Q: The target is an anti-sigma factor antagonist from a Verrucomicrobiota bacterium, with this sequence: MQIIVKKKDPAIILSIHGHFNAGDAPEFERIFNQHLDAGERRFVLNMAELTLINSAGLCSILATAKKIKERDGNLVVCALQGEALKVFEISGFTALFSLYPTEAAALKQV

The starting design is an 82-residue minibinder: NEEEDEEELRKEKEELEKQEDKIIEALSKDIEEALKPFSEFLDYVDGFREKAEEKKMSKKTYKKFKKIVKAIAKKLAKLFAN

Computed backbone of the complex, before any changes:
């Protein structure tokens, strides 16, 4: 897994590339915690390059979303597609997040 | 057949609702307590996806199963909003 971070004031955009598995959760959570501790509160999770995710990755995203909300932040998700979208749908995860078709749409609502 | 599929789906709905209850109880404490039962719920749901991909269950049964999971997820989403 690779995470690419961009800043587009007032938001931080994290783009997830590849497979998100249990081994990837610590790095994902560390990056979010660093930005939360720095005072960032508006987050976009861009899933355009996410190819696969399992239950450990989903739980990591959920735990992160809770931490963001505890600090009065917001996390939105965009560009979910392919097999990752199918996993989100069958897991009911699509009901847990604000989902947008594009990064631009997500930035307007974050 | 449809009767066997419906009875199996009824049993699966009861199991999913039991797991939902575990998640809700854990969430009343905090989200960290809910992560383990939620992971177990997700793994259980993925087992049905594997069965559907291997054609060990009908497309109709799988579609009905997905509706049940979606309903549970909507309830969980409301709890996370609190």
């Amino acid at each position: 897994m690779q995470i690419i971070v961009k800043k587009k004031d007032p938001a931080i955009i994290l783009s997830i590339h590849g497979h998100f598995n249990a081994g990837d959760a610590p790095e994902f959570e560390r990056i979010f915690n660093q930005h939360l501790d720095a005072g960032e509160r508006r987050f976009v999770l861009n899933m355009a390059e996410l190819t696969l995710i399992n239950s450990a990755g989903l739980c990591s995203i959920l735990a992160t979303a809770k931490k963001i909300k505890e600090r009065d932040g917001n996390l939105v998700v965009c560009a979910l597609q392919g097999e990752a979208l199918k996993v989100f749908e069958i897991s009911g995860f699509t009901a847990l997040f604000s989902l947008y078709p594009t990064e631009a749409a997500a930035l307007k609502q974050v | 057949n449809e009767e066997e599929d419906e009875e199996e789906l009824r049993k699966e709905k009861e199991e999913l609702e039991k797991q939902e209850d575990k998640i809700i109880e854990a969430l009343s404490k905090d989200i960290e307590e809910a992560l383990k039962p939620f992971s177990e719920f997700l793994d259980y749901v993925d087992g049905f996806r594997e069965k559907a991909e291997e054609k060990k269950m009908s497309k109709k049964t799988y579609k009905k199963f997905k509706k049940i999971v979606k309903a549970i997820a909507k309830k969980l989403a409301k709890l996370f909003a609190n």

How does it sit on the target?

A: The binder is helical, but it has no reliable placement on the target. All structures and binding effects here are computed predictions, not measurements.

Q: Is the variant with Asp43→Leu and Val45→Met a weaker or stronger partner for the target?

A: Weaker, the predictions suggest, so the start remains the working design. The mutations remove a charge and add hydrophobic bulk on binder helix 2. Neither version has a settled position, so contacts cannot explain the decline.

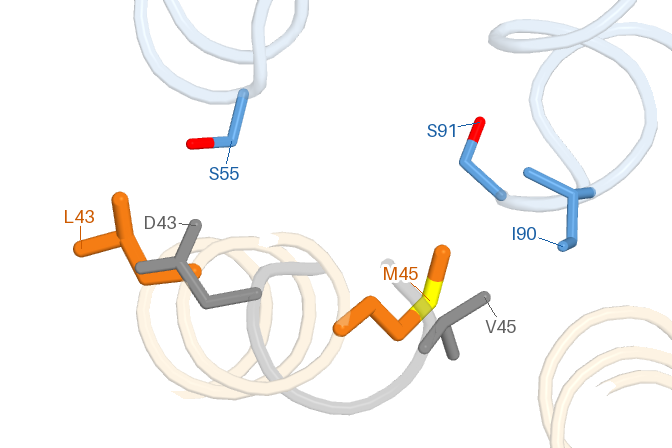
Asp43→Leu and Val45→Met are shown with target Ser55, Ile90 and Ser91, with old side chains gray, new ones orange and target residues blue. Only one of the repeated predictions is pictured each time, with dashes for its possible hydrogen bonds; the description keeps to bonds found in a majority of the models.

Q: How do Leu35→Ala and Lys74→Tyr compare with the working design?

A: This variant probably underperforms it and is dropped. Helix 2 loses a large hydrophobic side chain, and helix 3 trades a charge for an aromatic ring. Placement stays uncertain, and neither mutation can be singled out.

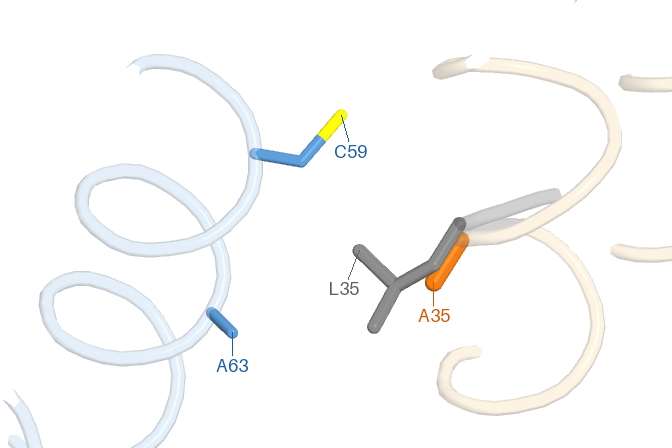
Leu35→Ala is shown with target Cys59 and Ala63.

Q: Does Phe41→Asp weaken binding?

A: Yes, it is predicted to, so Phe41 stays. Replacing a ring on helix 2 with a small acid might cost hydrophobic packing, though there is no dependable interface to check that against.

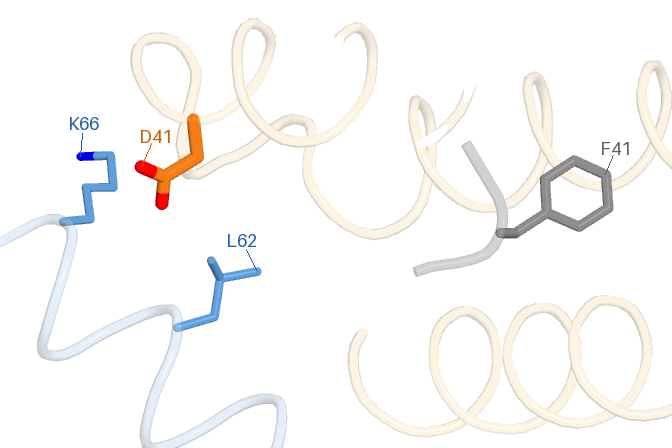
Phe41→Asp is shown with target Leu62 and Lys66, the old binder overlaid on the new pose.

Q: Is the Phe41→Ile variant a weaker or stronger partner?

A: Weaker in the predictions, and still without a clear placement, so it is set aside. Isoleucine is hydrophobic too, which suggests that greasiness alone cannot replace the size or shape of phenylalanine here.

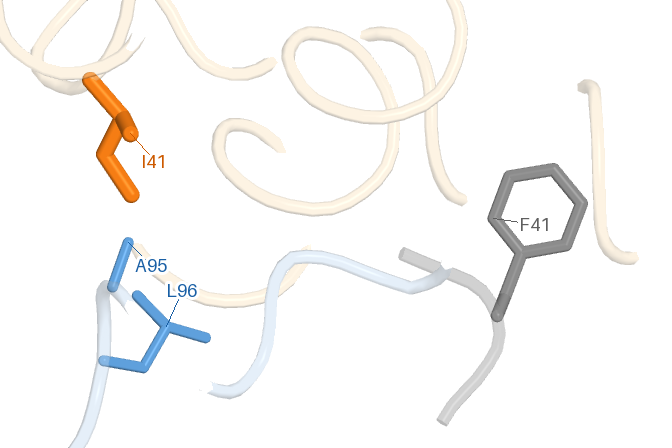
Phe41→Ile is shown with target Ala95 and Leu96, the old binder overlaid on the new pose.

Q: How does Ala81→Leu fare against the working design?

A: It probably outperforms it, and becomes the new working design. The binder now takes a defined position, with Leu81, at the end of helix 3, resting against target Leu62, Ala65 and Lys66. The longer side chain plausibly anchors it on a nonpolar patch that includes the carbon stem of the lysine.

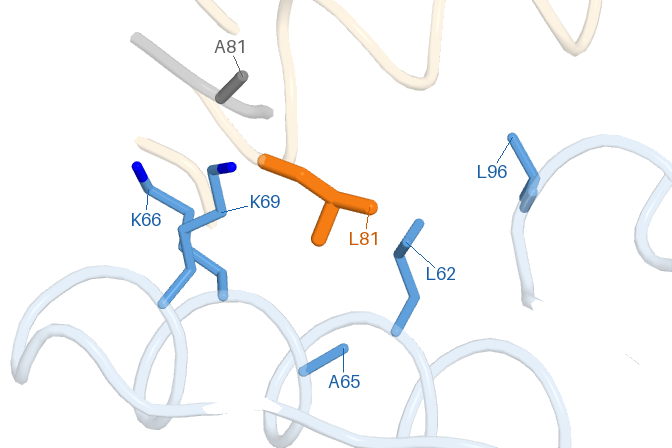
Ala81→Leu is shown with target Leu62, Ala65 and Lys66, the old binder overlaid on the new pose.

Q: Does Asn82→Pro make this a weaker binder?

A: No, predicted binding is about the same, and Asn82 stays. This terminal asparagine only grazes target Lys66, while proline makes a backbone hydrogen bond to target Lys69. The exchange brings no evident benefit.

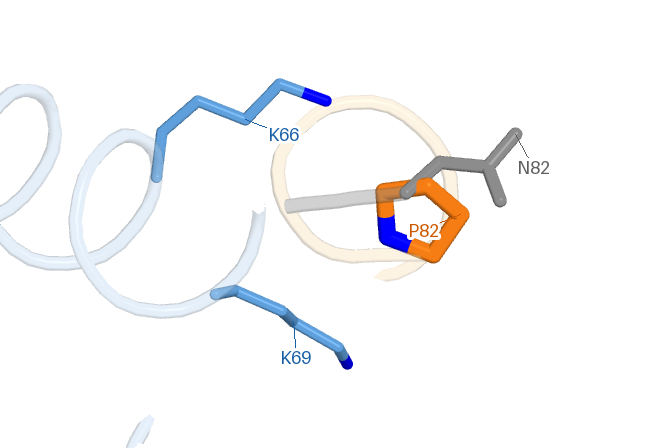
Asn82→Pro is shown with target Lys66 and Lys69.

Q: Is the Phe80→Tyr variant weaker or stronger?

A: Stronger, by prediction, and it is kept. On helix 3, Phe80 lies against target Leu62 and hydrogen-bonds through its backbone to target Lys66. Tyrosine keeps both contacts and extends the packing to target Ala63 and Lys66. A ring with a polar tip may suit this border between nonpolar and charged surface. Elsewhere, binder Arg49 gains a salt bridge to target Glu83.

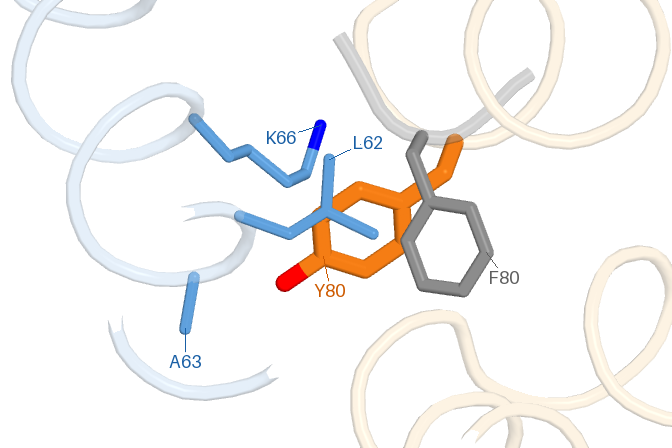
Phe80→Tyr is shown with target Leu62, Ala63 and Lys66.

Q: How does Lys70→Ser compare with the working design?

A: It probably matches it, and is not adopted. Either residue at this helix 3 position only brushes target Gly92, so little changes at the interface.

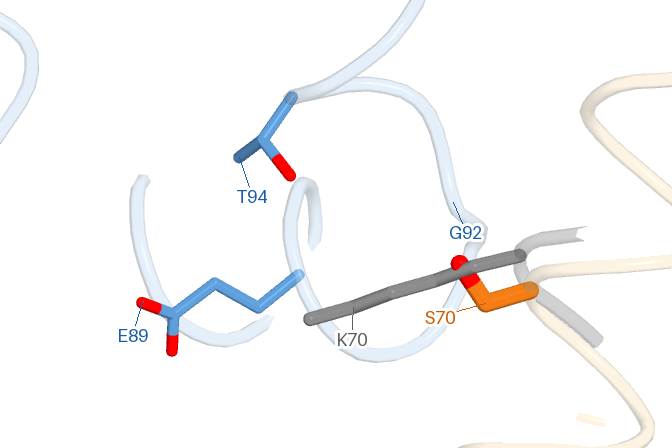
Lys70→Ser is shown with target Glu89, Gly92 and Thr94.

Q: Do Ser39→Lys and Val69→Ala weaken binding?

A: No, they are predicted to strengthen it, and both carry forward. On helix 2, Ser39 hydrogen-bonds to target Ser55, whereas the longer lysine lies across target Ser55, Ala56 and Cys59. On helix 3, Val69 packs against target Ser91, while alanine just skims target Ile90. Binder Ala77 also gains target Leu62, as binder Leu42 and Ala73 lose target Phe93 and Gly92, respectively. The binder seems to resettle, and the credit cannot be divided.

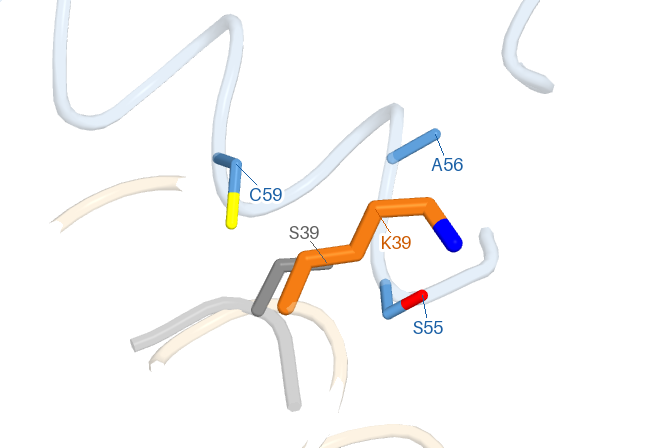
Ser39→Lys is shown with target Ser55, Ala56 and Cys59.

Q: On this background, does Lys70→Ser give a weaker or stronger partner?

A: Stronger, the modelling indicates, and it joins the working design. Here Lys70 rests on target Gly92, while serine sits against target Ile90, and the binder's Lys66 gains a salt bridge to target Glu89. The preceding pair of mutations may have positioned helix 3 so that a small residue helps. A neutral mutation can be worth revisiting once its neighbors change.

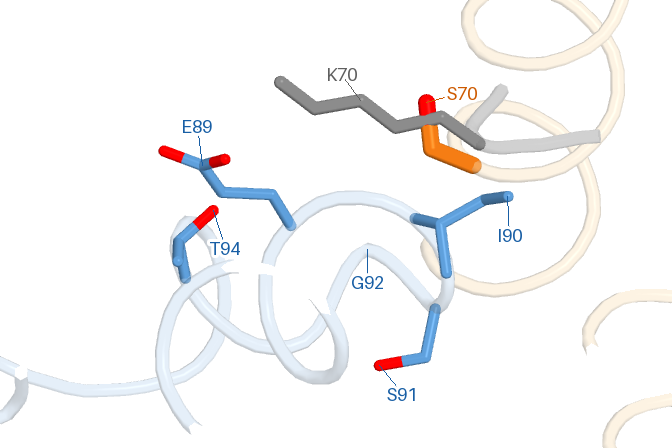
Lys70→Ser is shown with target Glu89, Ile90 and Gly92.

Q: How do Ile23→Thr, Ser28→Lys and Leu81→Trp affect the design?

A: The variant probably underperforms by a wide margin, and is discarded. It no longer has a reliable placement. Ile23 and Ser28, on helix 1, have no lasting target contact in the working design, whereas Leu81 fits against target Leu62, Ala65 and Lys66. Tryptophan may be too bulky there, although the helix 1 mutations could also disturb the fold.

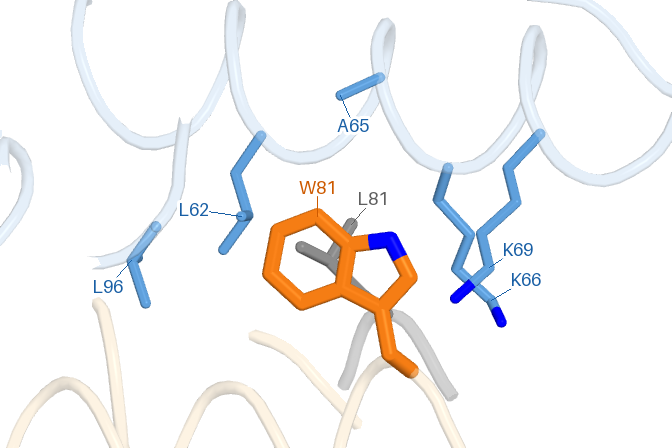
Leu81→Trp is shown with target Leu62, Ala65 and Lys66.

Q: Do Lys74→Gln and Leu79→Pro make it a weaker binder?

A: Yes, weaker binding is expected, and the pair is dropped. Binder position 74 meets target Ala95 either way, and position 79 has no consistent target contact. Yet binder Ser70 loses its packing with target Ile90, as does binder Ala73 with target Ser91. Proline lacks the backbone hydrogen that helices use for bonding, so it may distort helix 3.

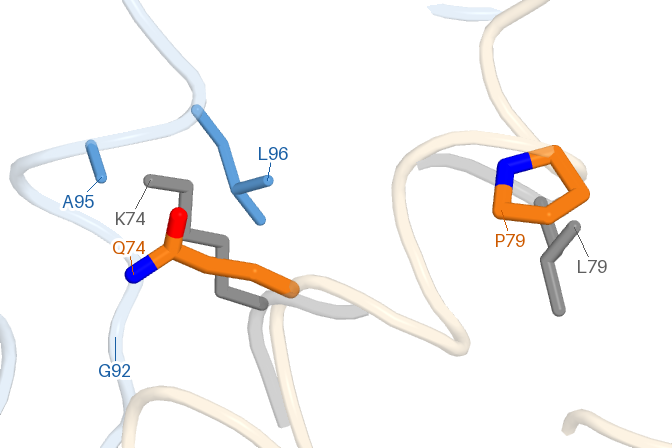
Lys74→Gln and Leu79→Pro are shown with target Gly92, Ala95 and Leu96.

Q: Is the Asn82→His variant weaker or stronger?

A: Apparently neither, going by the predictions, so Asn82 remains. Its hydrogen bond to target Lys69 gives way to glancing contacts with target Lys66 and Lys69, and the salt bridge from binder Lys66 to target Glu89 disappears. The binder's tip seems tolerant of change.

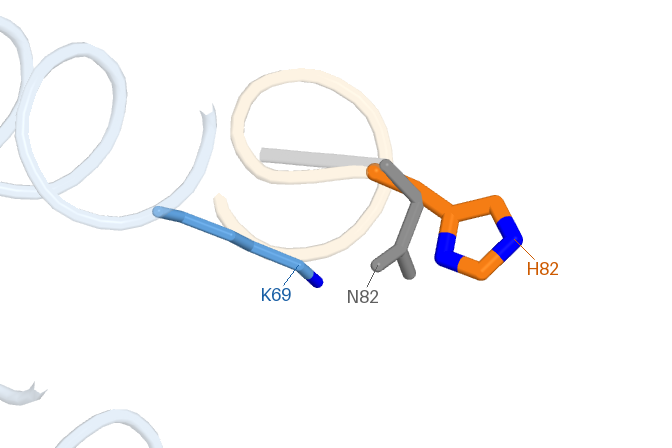
Asn82→His is shown with target Lys69.

Q: How do Ile31→Pro and Lys74→Gln compare with the working design?

A: They probably outperform it, and both are kept. Ile31 hardly reaches target Lys66, while proline nestles against it. Gln74 keeps the contact with target Ala95 and adds target Gly92, though binder Lys66 loses its salt bridge to target Glu89. Position 31 lies early in helix 2, where proline is generally easier to accommodate. Since Lys74→Gln appears in both a losing and a winning pair, its own effect is unclear.

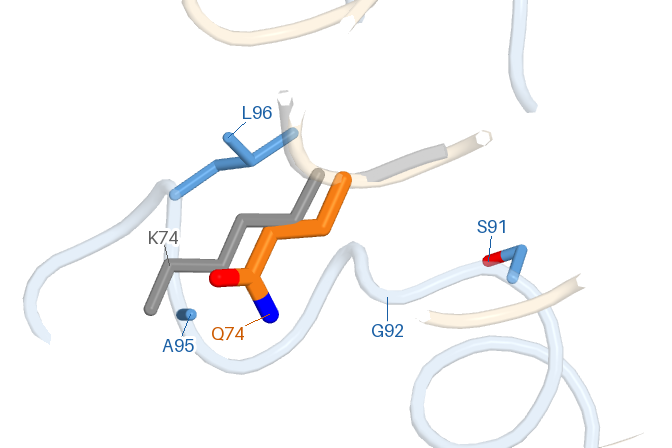
Lys74→Gln is shown with target Ser91, Gly92, Ala95 and Leu96.

Q: Does Leu81→Ser weaken binding?

A: Yes, predicted binding is weaker, so Leu81 stays. Leucine packs against target Leu62, Ala65, Lys66 and Leu96, with a backbone hydrogen bond to target Lys69. Small, polar serine only grazes target Leu62, Lys66 and Lys69, probably leaving the patch poorly covered. Binder Phe38 and Gln74 also lose target Phe93 and Gly92, respectively. Binder Arg49 gains a salt bridge to target Glu83 and contact with target Lys86, but binder Glu53 comes near that same Glu83 and may repel it.

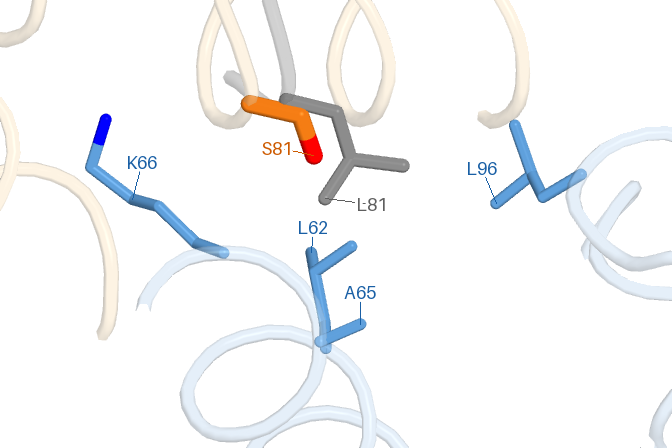
Leu81→Ser is shown with target Leu62, Ala65, Lys66 and Leu96.

Q: Is the variant with Leu35→Gln, Lys66→Glu and Leu81→Arg a weaker or stronger partner?

A: Far weaker in the predictions, and it is rejected. Its placement becomes uncertain. In the working design, Leu35 lightly touches target Cys59, Leu62 and Ala63, and binder Lys66 brushes target Ile90. Arginine would bring a charge to the nonpolar patch under Leu81, near target Lys66 and Lys69. That is a plausible cause, but the other two mutations may contribute.

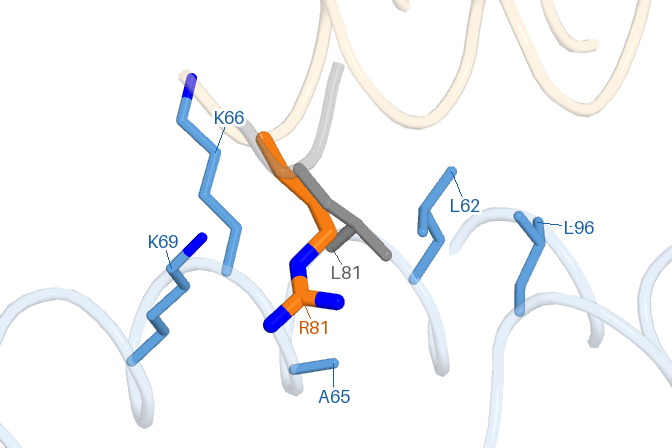
Leu81→Arg is shown with target Leu62, Lys66, Lys69 and Leu96.

Q: How do Glu12→Leu, Glu53→Ile and Ala77→Gln fare against the working design?

A: They probably outperform it, and all three carry forward. On helix 3, Ala77 touches target Leu62 and Leu96. Glutamine lies against target Leu62 and Phe93 and hydrogen-bonds to the backbone of target Ser91, so it may offer both reach and a polar partner. Binder Arg49 gains a salt bridge to target Glu83, and both it and binder Phe65 meet target Ile90, while binder Lys78 leaves target Leu96. Positions 12 and 53, on helices 1 and 2, have no persistent target contact before or after, though removing Glu53 might ease repulsion. No single mutation can take the credit.

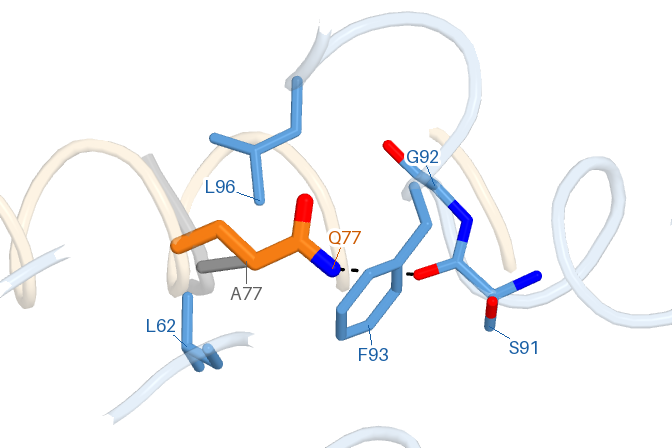
Ala77→Gln is shown with target Leu62, Ser91, Phe93 and Leu96.

Q: Does Lys39→Met make it a weaker binder?

A: No, predicted binding is essentially unchanged, and Lys39 stays. Both side chains lie across target Ser55, Ala56 and Cys59, suggesting that length matters more than charge here.

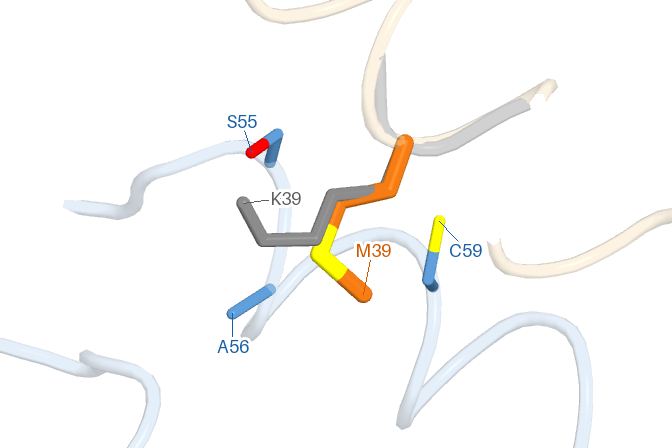
Lys39→Met is shown with target Ser55, Ala56 and Cys59.

Q: Which design is best overall?

A: It is this one: NEEEDEEELRKLKEELEKQEDKIIEALSKDPEEALKPFKEFLDYVDGFREKAIEKKMSKKTYKKFKKIASAIAQKLQKLYLN

It carries Glu12→Leu, Ile31→Pro, Ser39→Lys, Glu53→Ile, Val69→Ala, Lys70→Ser, Lys74→Gln, Ala77→Gln, Phe80→Tyr and Ala81→Leu. It is predicted to bind far better than the start, through a confidently modelled interface on helices 2 and 3.

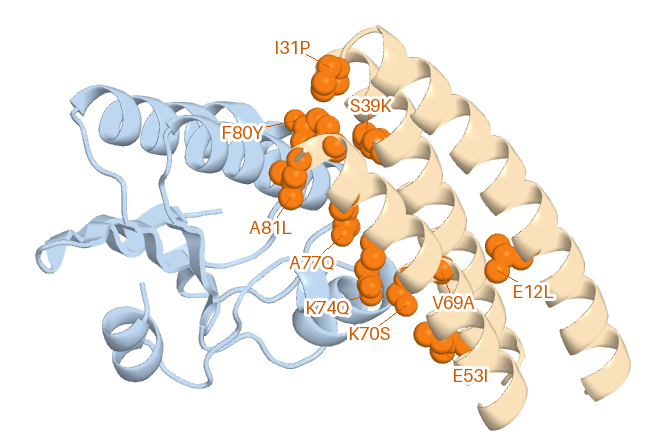
The final complex is shown with the target pale blue, the binder pale orange and side chains that differ from the start as orange spheres.

Q: What does this target want from a binder?

A: The predictions favor covering the nonpolar surface around target Leu62. The clearest evidence is for leucine at binder position 81, with tyrosine beside it at 80. They also favor a small serine at 70, given suitable neighbors, where it sits against target Ile90 and the two backbones share a hydrogen bond.

Grouped mutations lend less direct support to a long side chain at binder position 39, proline at 31, and glutamines at 74 and 77 around the target's Gly92 loop. Retained binder residues fill out the interface: Leu42 meets target Ser55, Leu58 and Ser91, Asp43 hydrogen-bonds to target Ser55, Val45 and Phe65 cover target Ile90, and Arg49 pairs with target Glu83.

The predictions disfavor alanine or serine at binder position 81 and, in the starting design, aspartate or isoleucine at 41. With less certainty, because other mutations accompany them, they also argue against tryptophan or arginine at 81 and proline at 79, within helix 3.